Mutations in a minibinder for a YCII-related protein

The target is a YCII-related domain-containing protein from Bacillales. Its site combines helices, loops and a little strand, with both hydrophobic and charged side chains.

Target sequence: MEQLEFLAIGKAKRENWLATMTPEEKAIMGKHLEYVRQMYAEGKVVLSGPCLDGAYGIIIYKAESAEDAQKFFENDPAVQTGVMDVELHPFKVGVMEGR

Starting 94-residue minibinder: SKSEEELVELLKQDLLDIFLIMGVPDLLSPGEKENYEETVEKIARAAVRKIRETGKVEVVVSKSVFSRIAKIKLLYEMTPAGEIQNVELTVELN

Computed backbone of the complex, before any changes:
């Protein structure tokens, strides 16, 4: 069974977002991190992480179809609440350490 | 007005929240993980003492604190109402 790969990108909607997050935004991001860790544990995430300068964060999903990837993407609390500007793209890992 | 200990808890929690979102816990060595909250509390306590004196403090966290992170600078200010607010976060890669 061949898996497809997808890139999800999340960008801050304002300057200094990390410094100025509201309690509600912090709570949403906490649930987002829980979601990503659970998806990784289920074998649906190749890698994920934030740019340390706050530019954006990424998730590389793997899924059997674009429909499944869209579902994974849409179930992310950060996507559902609109806390970040988000995109989902078909993707292919070309080079990766340990592959 | 808030006591020193109340301010330490507020600032400690703000730092922990920001660091969580930045992925800092995932970059900690085993020894750093063991002492993580204690280390953040010590940073918060020093910052509270400074901000109570001057109304501002720059918290600097670098490789000397957590060996695998870039330098993080957080500027906190005390409002006239006695609240502590993070007003700027900078990440330096050098």
């Amino acid at each position: 069974m061949e898996q497809l790969e997808f890139l999800a990108i999340g960008k801050a909607k304002r300057e200094n977002w990390l410094a100025t997050m509201t309690p509600e935004e912090k709570a949403i991001m906490g649930k987002h991190l829980e979601y990503v860790r659970q998806m990784y544990a289920e074998g649906k995430v190749v890698l994920s992480g934030p740019c340390l300068d706050g530019a954006y964060g990424i998730i590389i999903y793997k899924a059997e179809s674009a429909e499944d990837a869209q579902k994974f993407f849409e179930n992310d609390p950060a996507v559902q609440t609109g806390v970040m500007d988000v995109e989902l793209h078909p993707f292919k890992v070309g080079v990766m350490e340990g592959r | 007005s808030k006591s020193e200990e109340e301010l330490v808890e507020l600032l400690k929690q703000d730092l922990l929240d920001i660091f969580l979102i930045m992925g800092v816990p995932d970059l900690l060595s085993p020894g750093e993980k063991e002492n993580y909250e204690e280390t953040v509390e010590k940073i918060a306590r020093a910052a509270v003492r400074k901000i109570r004196e001057t109304g501002k403090v720059e918290v600097v966290v670098s490789k000397s604190v957590f060996s695998r992170i870039a330098k993080i600078k957080l500027l906190y200010e005390m409002t006239p109402a006695g609240e502590i607010q993070n007003v700027e976060l900078t990440v330096e890669l050098n």

All structures here are computed, as is every verdict on whether a mutation strengthens, weakens or maintains binding. Each design is compared with the parent sequence, the best so far, and its mutations carry forward only where stated.

What follows from E88G + V91E in the binder's third strand, where E88 grazes target A19 and V91 rests against target L52 and D53? The pair is predicted to be damaging. No reliable pose emerges, but glutamate at 91 may be a poor neighbor for a leucine and an aspartate.

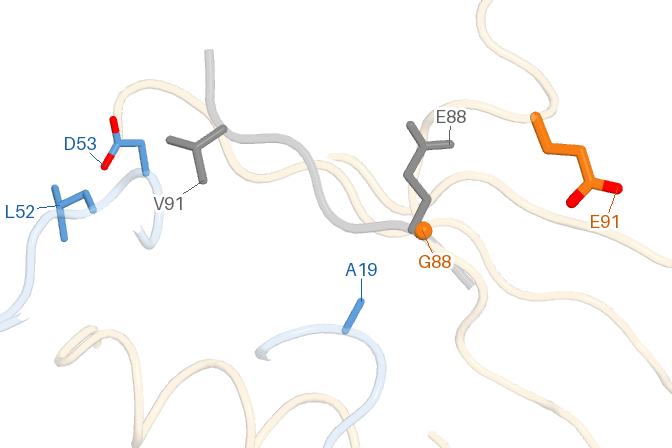
E88G + V91E laid onto the parent's pose near target A19, L52 and D53, with old side chains gray, new ones orange and target residues blue. Each close-up shows one of several predicted models, with close polar atoms joined by dashes; the text goes by what most predictions agree on, which may be fewer bonds.

How does L20E + N86A fare, given that first-helix L20 touches target L33 and third-strand N86 touches target A19? It is predicted to bind more tightly and becomes the parent sequence. Both contacts persist, and E20 forms a salt bridge with target R37. Binder D26 loses its own bridge to that arginine, and binder L89 leaves target A19. Either the new charge pair or the smaller residue at 86 could be responsible.

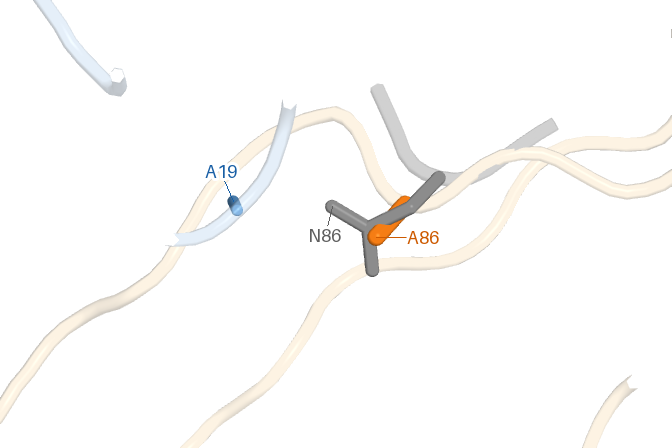
N86A beside target A19.

In the first helix, binder I21 lies against target L18, M21 and M29, and binder M22 against target L18. What does I21M + M22F do? The predicted effect is deleterious. The binder cannot be placed with confidence; perhaps longer or bulkier side chains crowd this hydrophobic patch.

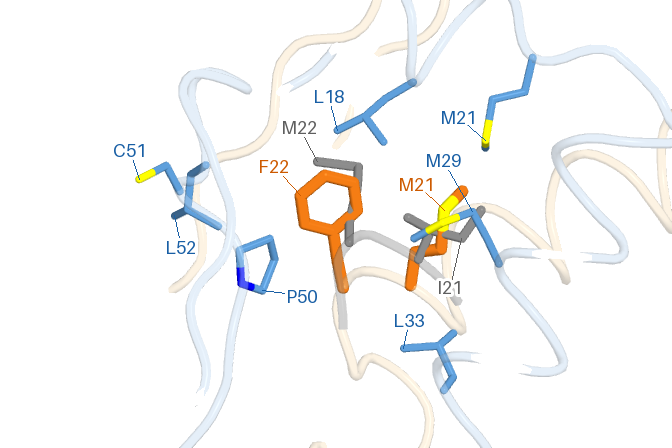
I21M + M22F among target L18, M21, M29 and L52.

Does V87L matter, when this third-strand valine only brushes target N16, A19 and T20? It is predicted to be neutral, and the parent sequence stands. Leucine makes the same glancing contacts, so its extra carbon probably finds little to bury.

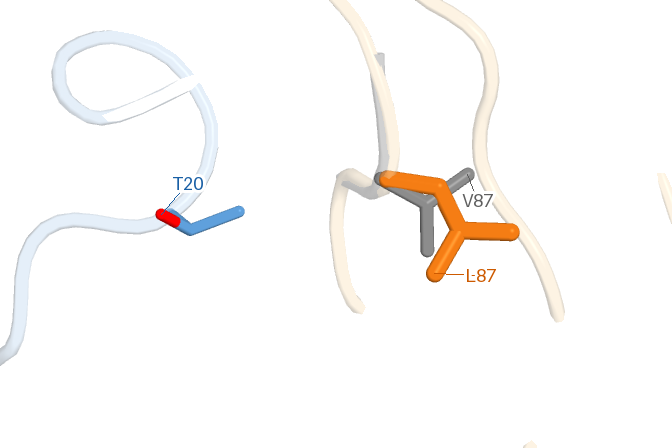
V87L beside target T20.

What if that valine changes along with binder A86, which sits against target A19, in A86V + V87H? This design is predicted to bind far more weakly. Without a dependable pose, crowding at 86 and a poorly accommodated histidine are both possible causes.

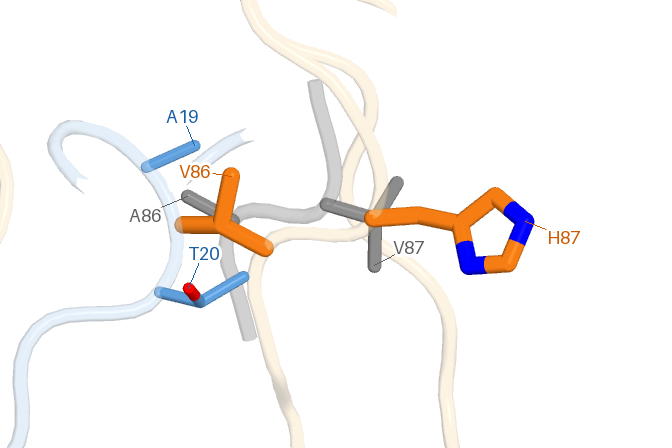
A86V + V87H near target A19 and T20.

What happens when M22K puts lysine in place of the methionine touching target L18? The mutation is predicted to be severely damaging. Its contacts are uncertain, but this lone substitution suggests that a charge is costly against the hydrophobic patch.

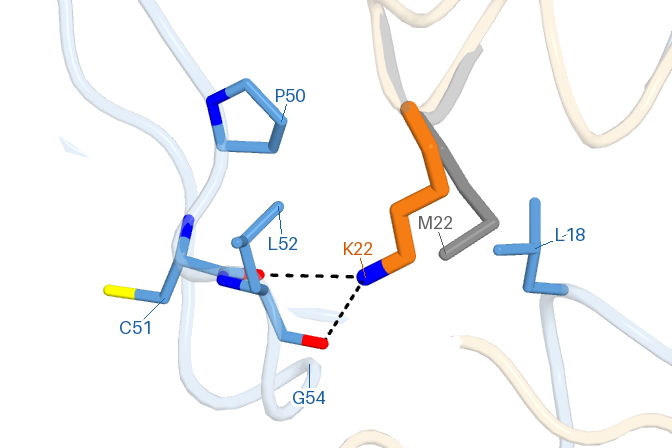
M22K with target L18, P50, C51, L52 and G54.

Binder L75, in the second strand, has no consistent target contact, while binder E88 skims target N16 and A19. How does L75I + E88K compare? It is predicted to be tolerated, with no gain, and is not kept. I75 also lacks a steady contact and K88 skims the same residues, suggesting that charge at 88 matters little.

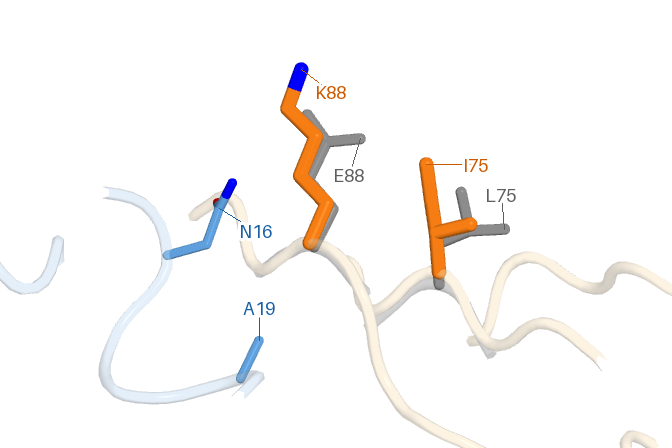
L75I + E88K, with target N16 and A19.

What comes of E20D + E88W, which alters that same E88 and the glutamate that touches target L33 and pairs with target R37? Weaker binding is predicted, with no trustworthy pose. Aspartate may be too short to keep those contacts, or tryptophan too large for its surroundings.

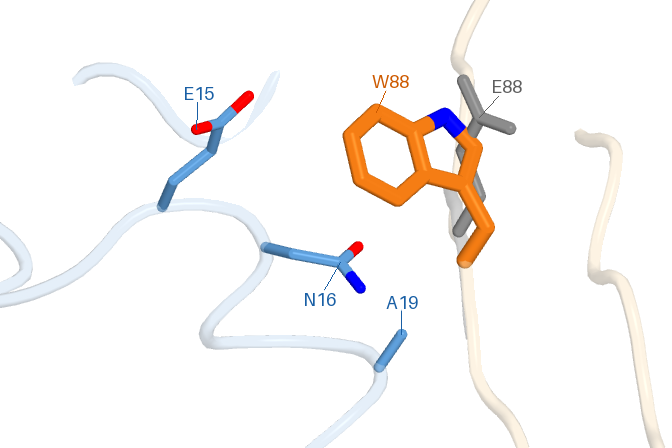
E88W near target E15, N16 and A19.

First-helix I18 lightly touches target L18, A19 and M21, and third-strand L89 leans on target L18. What is the effect of I18Q + L89R? It is predicted to be strongly deleterious. The bound arrangement is unresolved, but polar replacements plausibly disrupt hydrophobic packing, at the interface or within the binder.

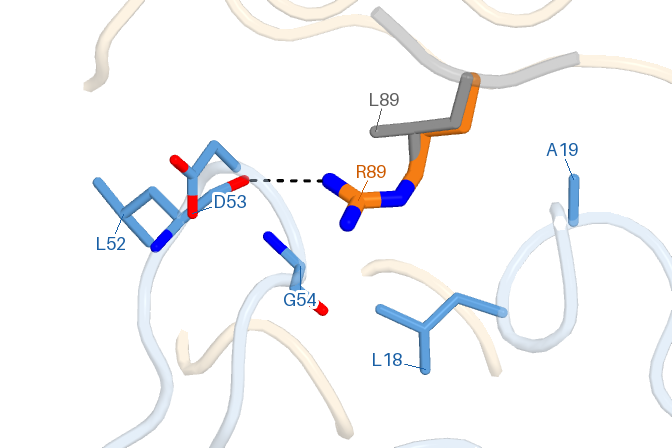
L89R with target L18, A19, L52, D53 and G54.

How about M22S + A86L, replacing the methionine on target L18 and the alanine on target A19? Binding is predicted to be much weaker, and no convincing pose is found. Serine may give up hydrophobic contact, while leucine may need more room than position 86 offers.

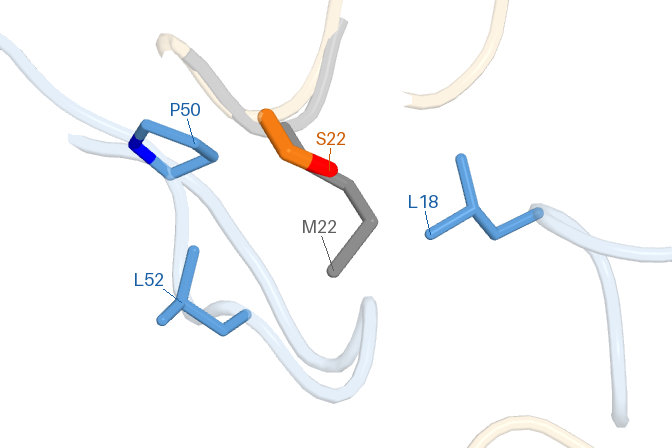
M22S near target L18, P50 and L52.

What does A86G do by removing the methyl group that rests on target A19? It is predicted to be advantageous and joins the parent sequence. G86 only grazes target A19 and T20, while binder I18 settles onto target L18 and binder D17 loses its salt bridge to target K26. Removing the side chain may let neighboring hydrophobic surfaces sit closer.

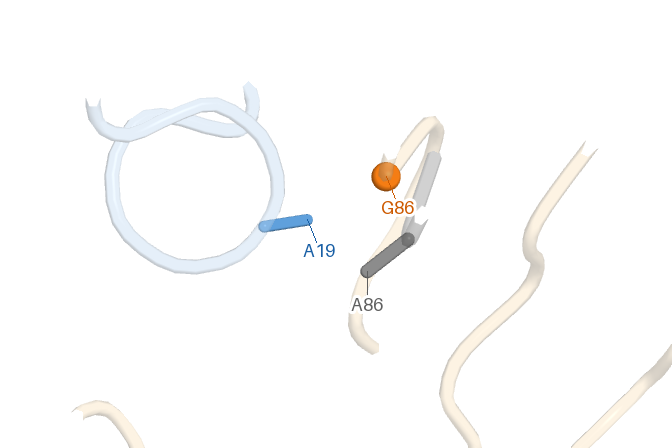
A86G beside target A19.

Binder loop residue A70 has no lasting target contact, and binder E88 now lies against target N16. Where does A70P + E88K lead? The combination is predicted to be beneficial, and both mutations carry forward. P70 meets target L52, K88 stays against target N16, and binder D17 regains its bridge to target K26. Proline's added hydrophobic contact is a plausible reason, although it is not tested alone.

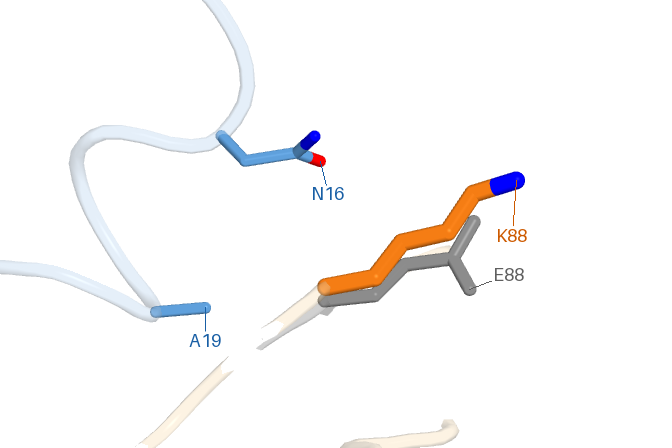
E88K near target N16 and A19.

What results from E20K + I21V, when binder E20 contacts target L33 and bridges to R37, and binder I21 covers target L18, M21 and M29? The design is predicted to bind more tightly and becomes the parent sequence. K20 keeps the contact with target L33, and binder D26 takes over the bridge to R37. V21 retains isoleucine's partners and adds target W17. A snugger fit for valine, the restored loop bridge, or both may account for the gain.

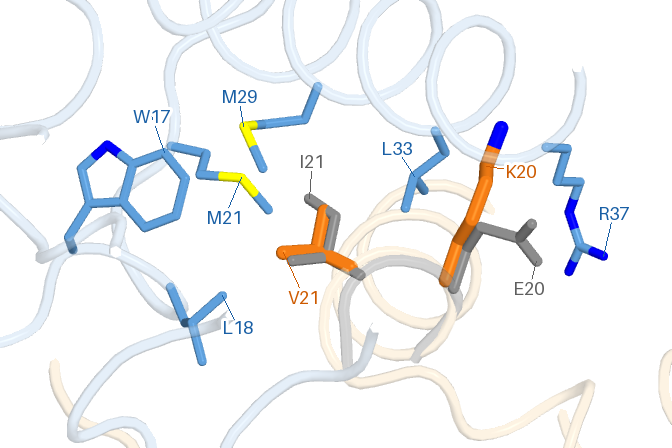
E20K + I21V among target W17, L18, M21, M29, L33 and R37.

First-helix D14 forms a salt bridge with target K26, whereas second-helix N35 has no regular target partner. How does D14E + N35E fare? It is predicted to be damaging. E14 keeps the bridge and E35 gains no partner, so the contacts do not explain the result.

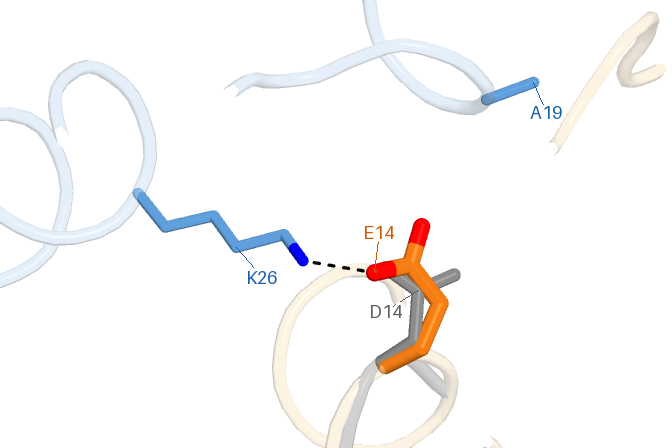
D14E with target A19 and K26.

What does D26S + G86V bring, replacing the loop aspartate paired with target R37 and the glycine skimming target A19 and T20? The pair is predicted to be highly deleterious. The salt bridge disappears. V86 touches target A19 and binder V87 gains a backbone hydrogen bond to target N16, but binder L74 and K88 lose their packing on those respective residues. Both the missing bridge and a valine propping the surfaces apart could contribute.

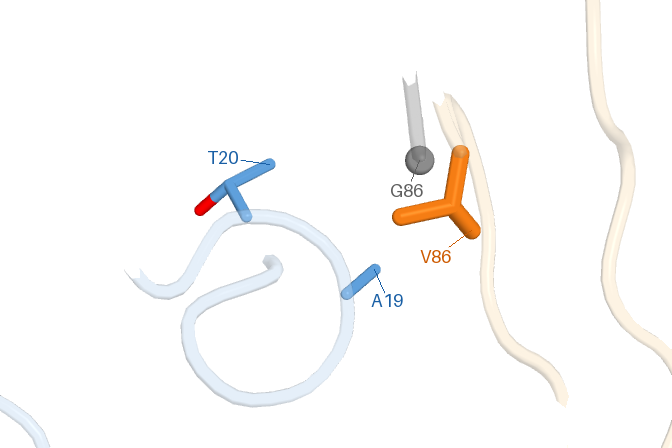
G86V beside target A19 and T20.

And G86S + K88G, which changes the same glycine and the lysine lying on target N16? It is predicted to bind far more weakly. S86 touches target A19 and hydrogen-bonds to its backbone, yet binder L74 loses contact with that alanine, and G88 only brushes target N16 and A19. Serine may displace better packing, or glycine at 88 may loosen the strand.

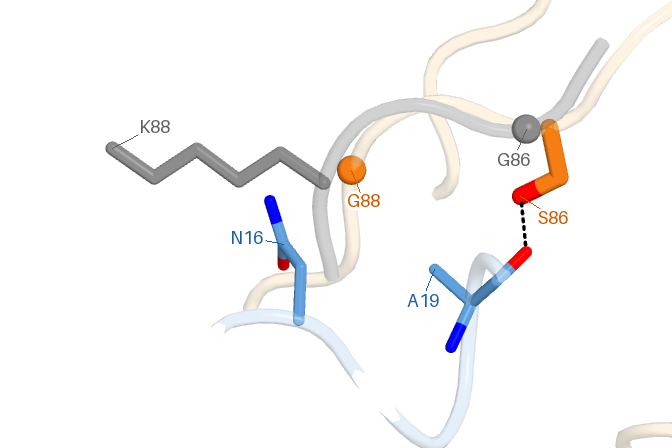
G86S + K88G near target N16 and A19.

The best design overall carries L20K + I21V + A70P + N86G + E88K relative to the start. It is predicted to bind far more tightly than the start, with a confidently modelled interface.

Final sequence: SKSEEELVELLKQDLLDIFKVMGVPDLLSPGEKENYEETVEKIARAAVRKIRETGKVEVVVSKSVFSRIPKIKLLYEMTPAGEIQGVKLTVELN

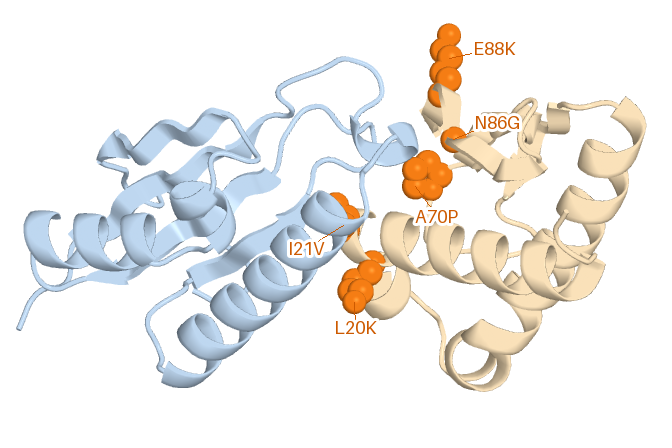
The final complex, with the target pale blue, the binder pale orange and side chains that differ from the start as orange spheres.

The predictions favor a hydrophobic center in which binder I18, V21 and M22 together cover target W17, L18, M21 and M29. Binder L27, P70 and V91 add nonpolar packing around target L52. Acidic side chains meet the target's positive charges, with binder D14 and D17 at target K26 and binder D26 at target R37. Lysines suit binder positions 20 and 88, against target L33 and N16. Near target A19, the favored choice at binder position 86 is glycine, which appears to leave room for binder L74.

The clearest thing to avoid is lysine at binder position 22. With less certainty, because the mutations come in pairs, the predictions also disfavor polar replacements at 18, 89 and 91, added bulk at 21 and 22, loss of the acid at 26, glycine at 88 and larger residues at 86, even when they bring a new hydrogen bond.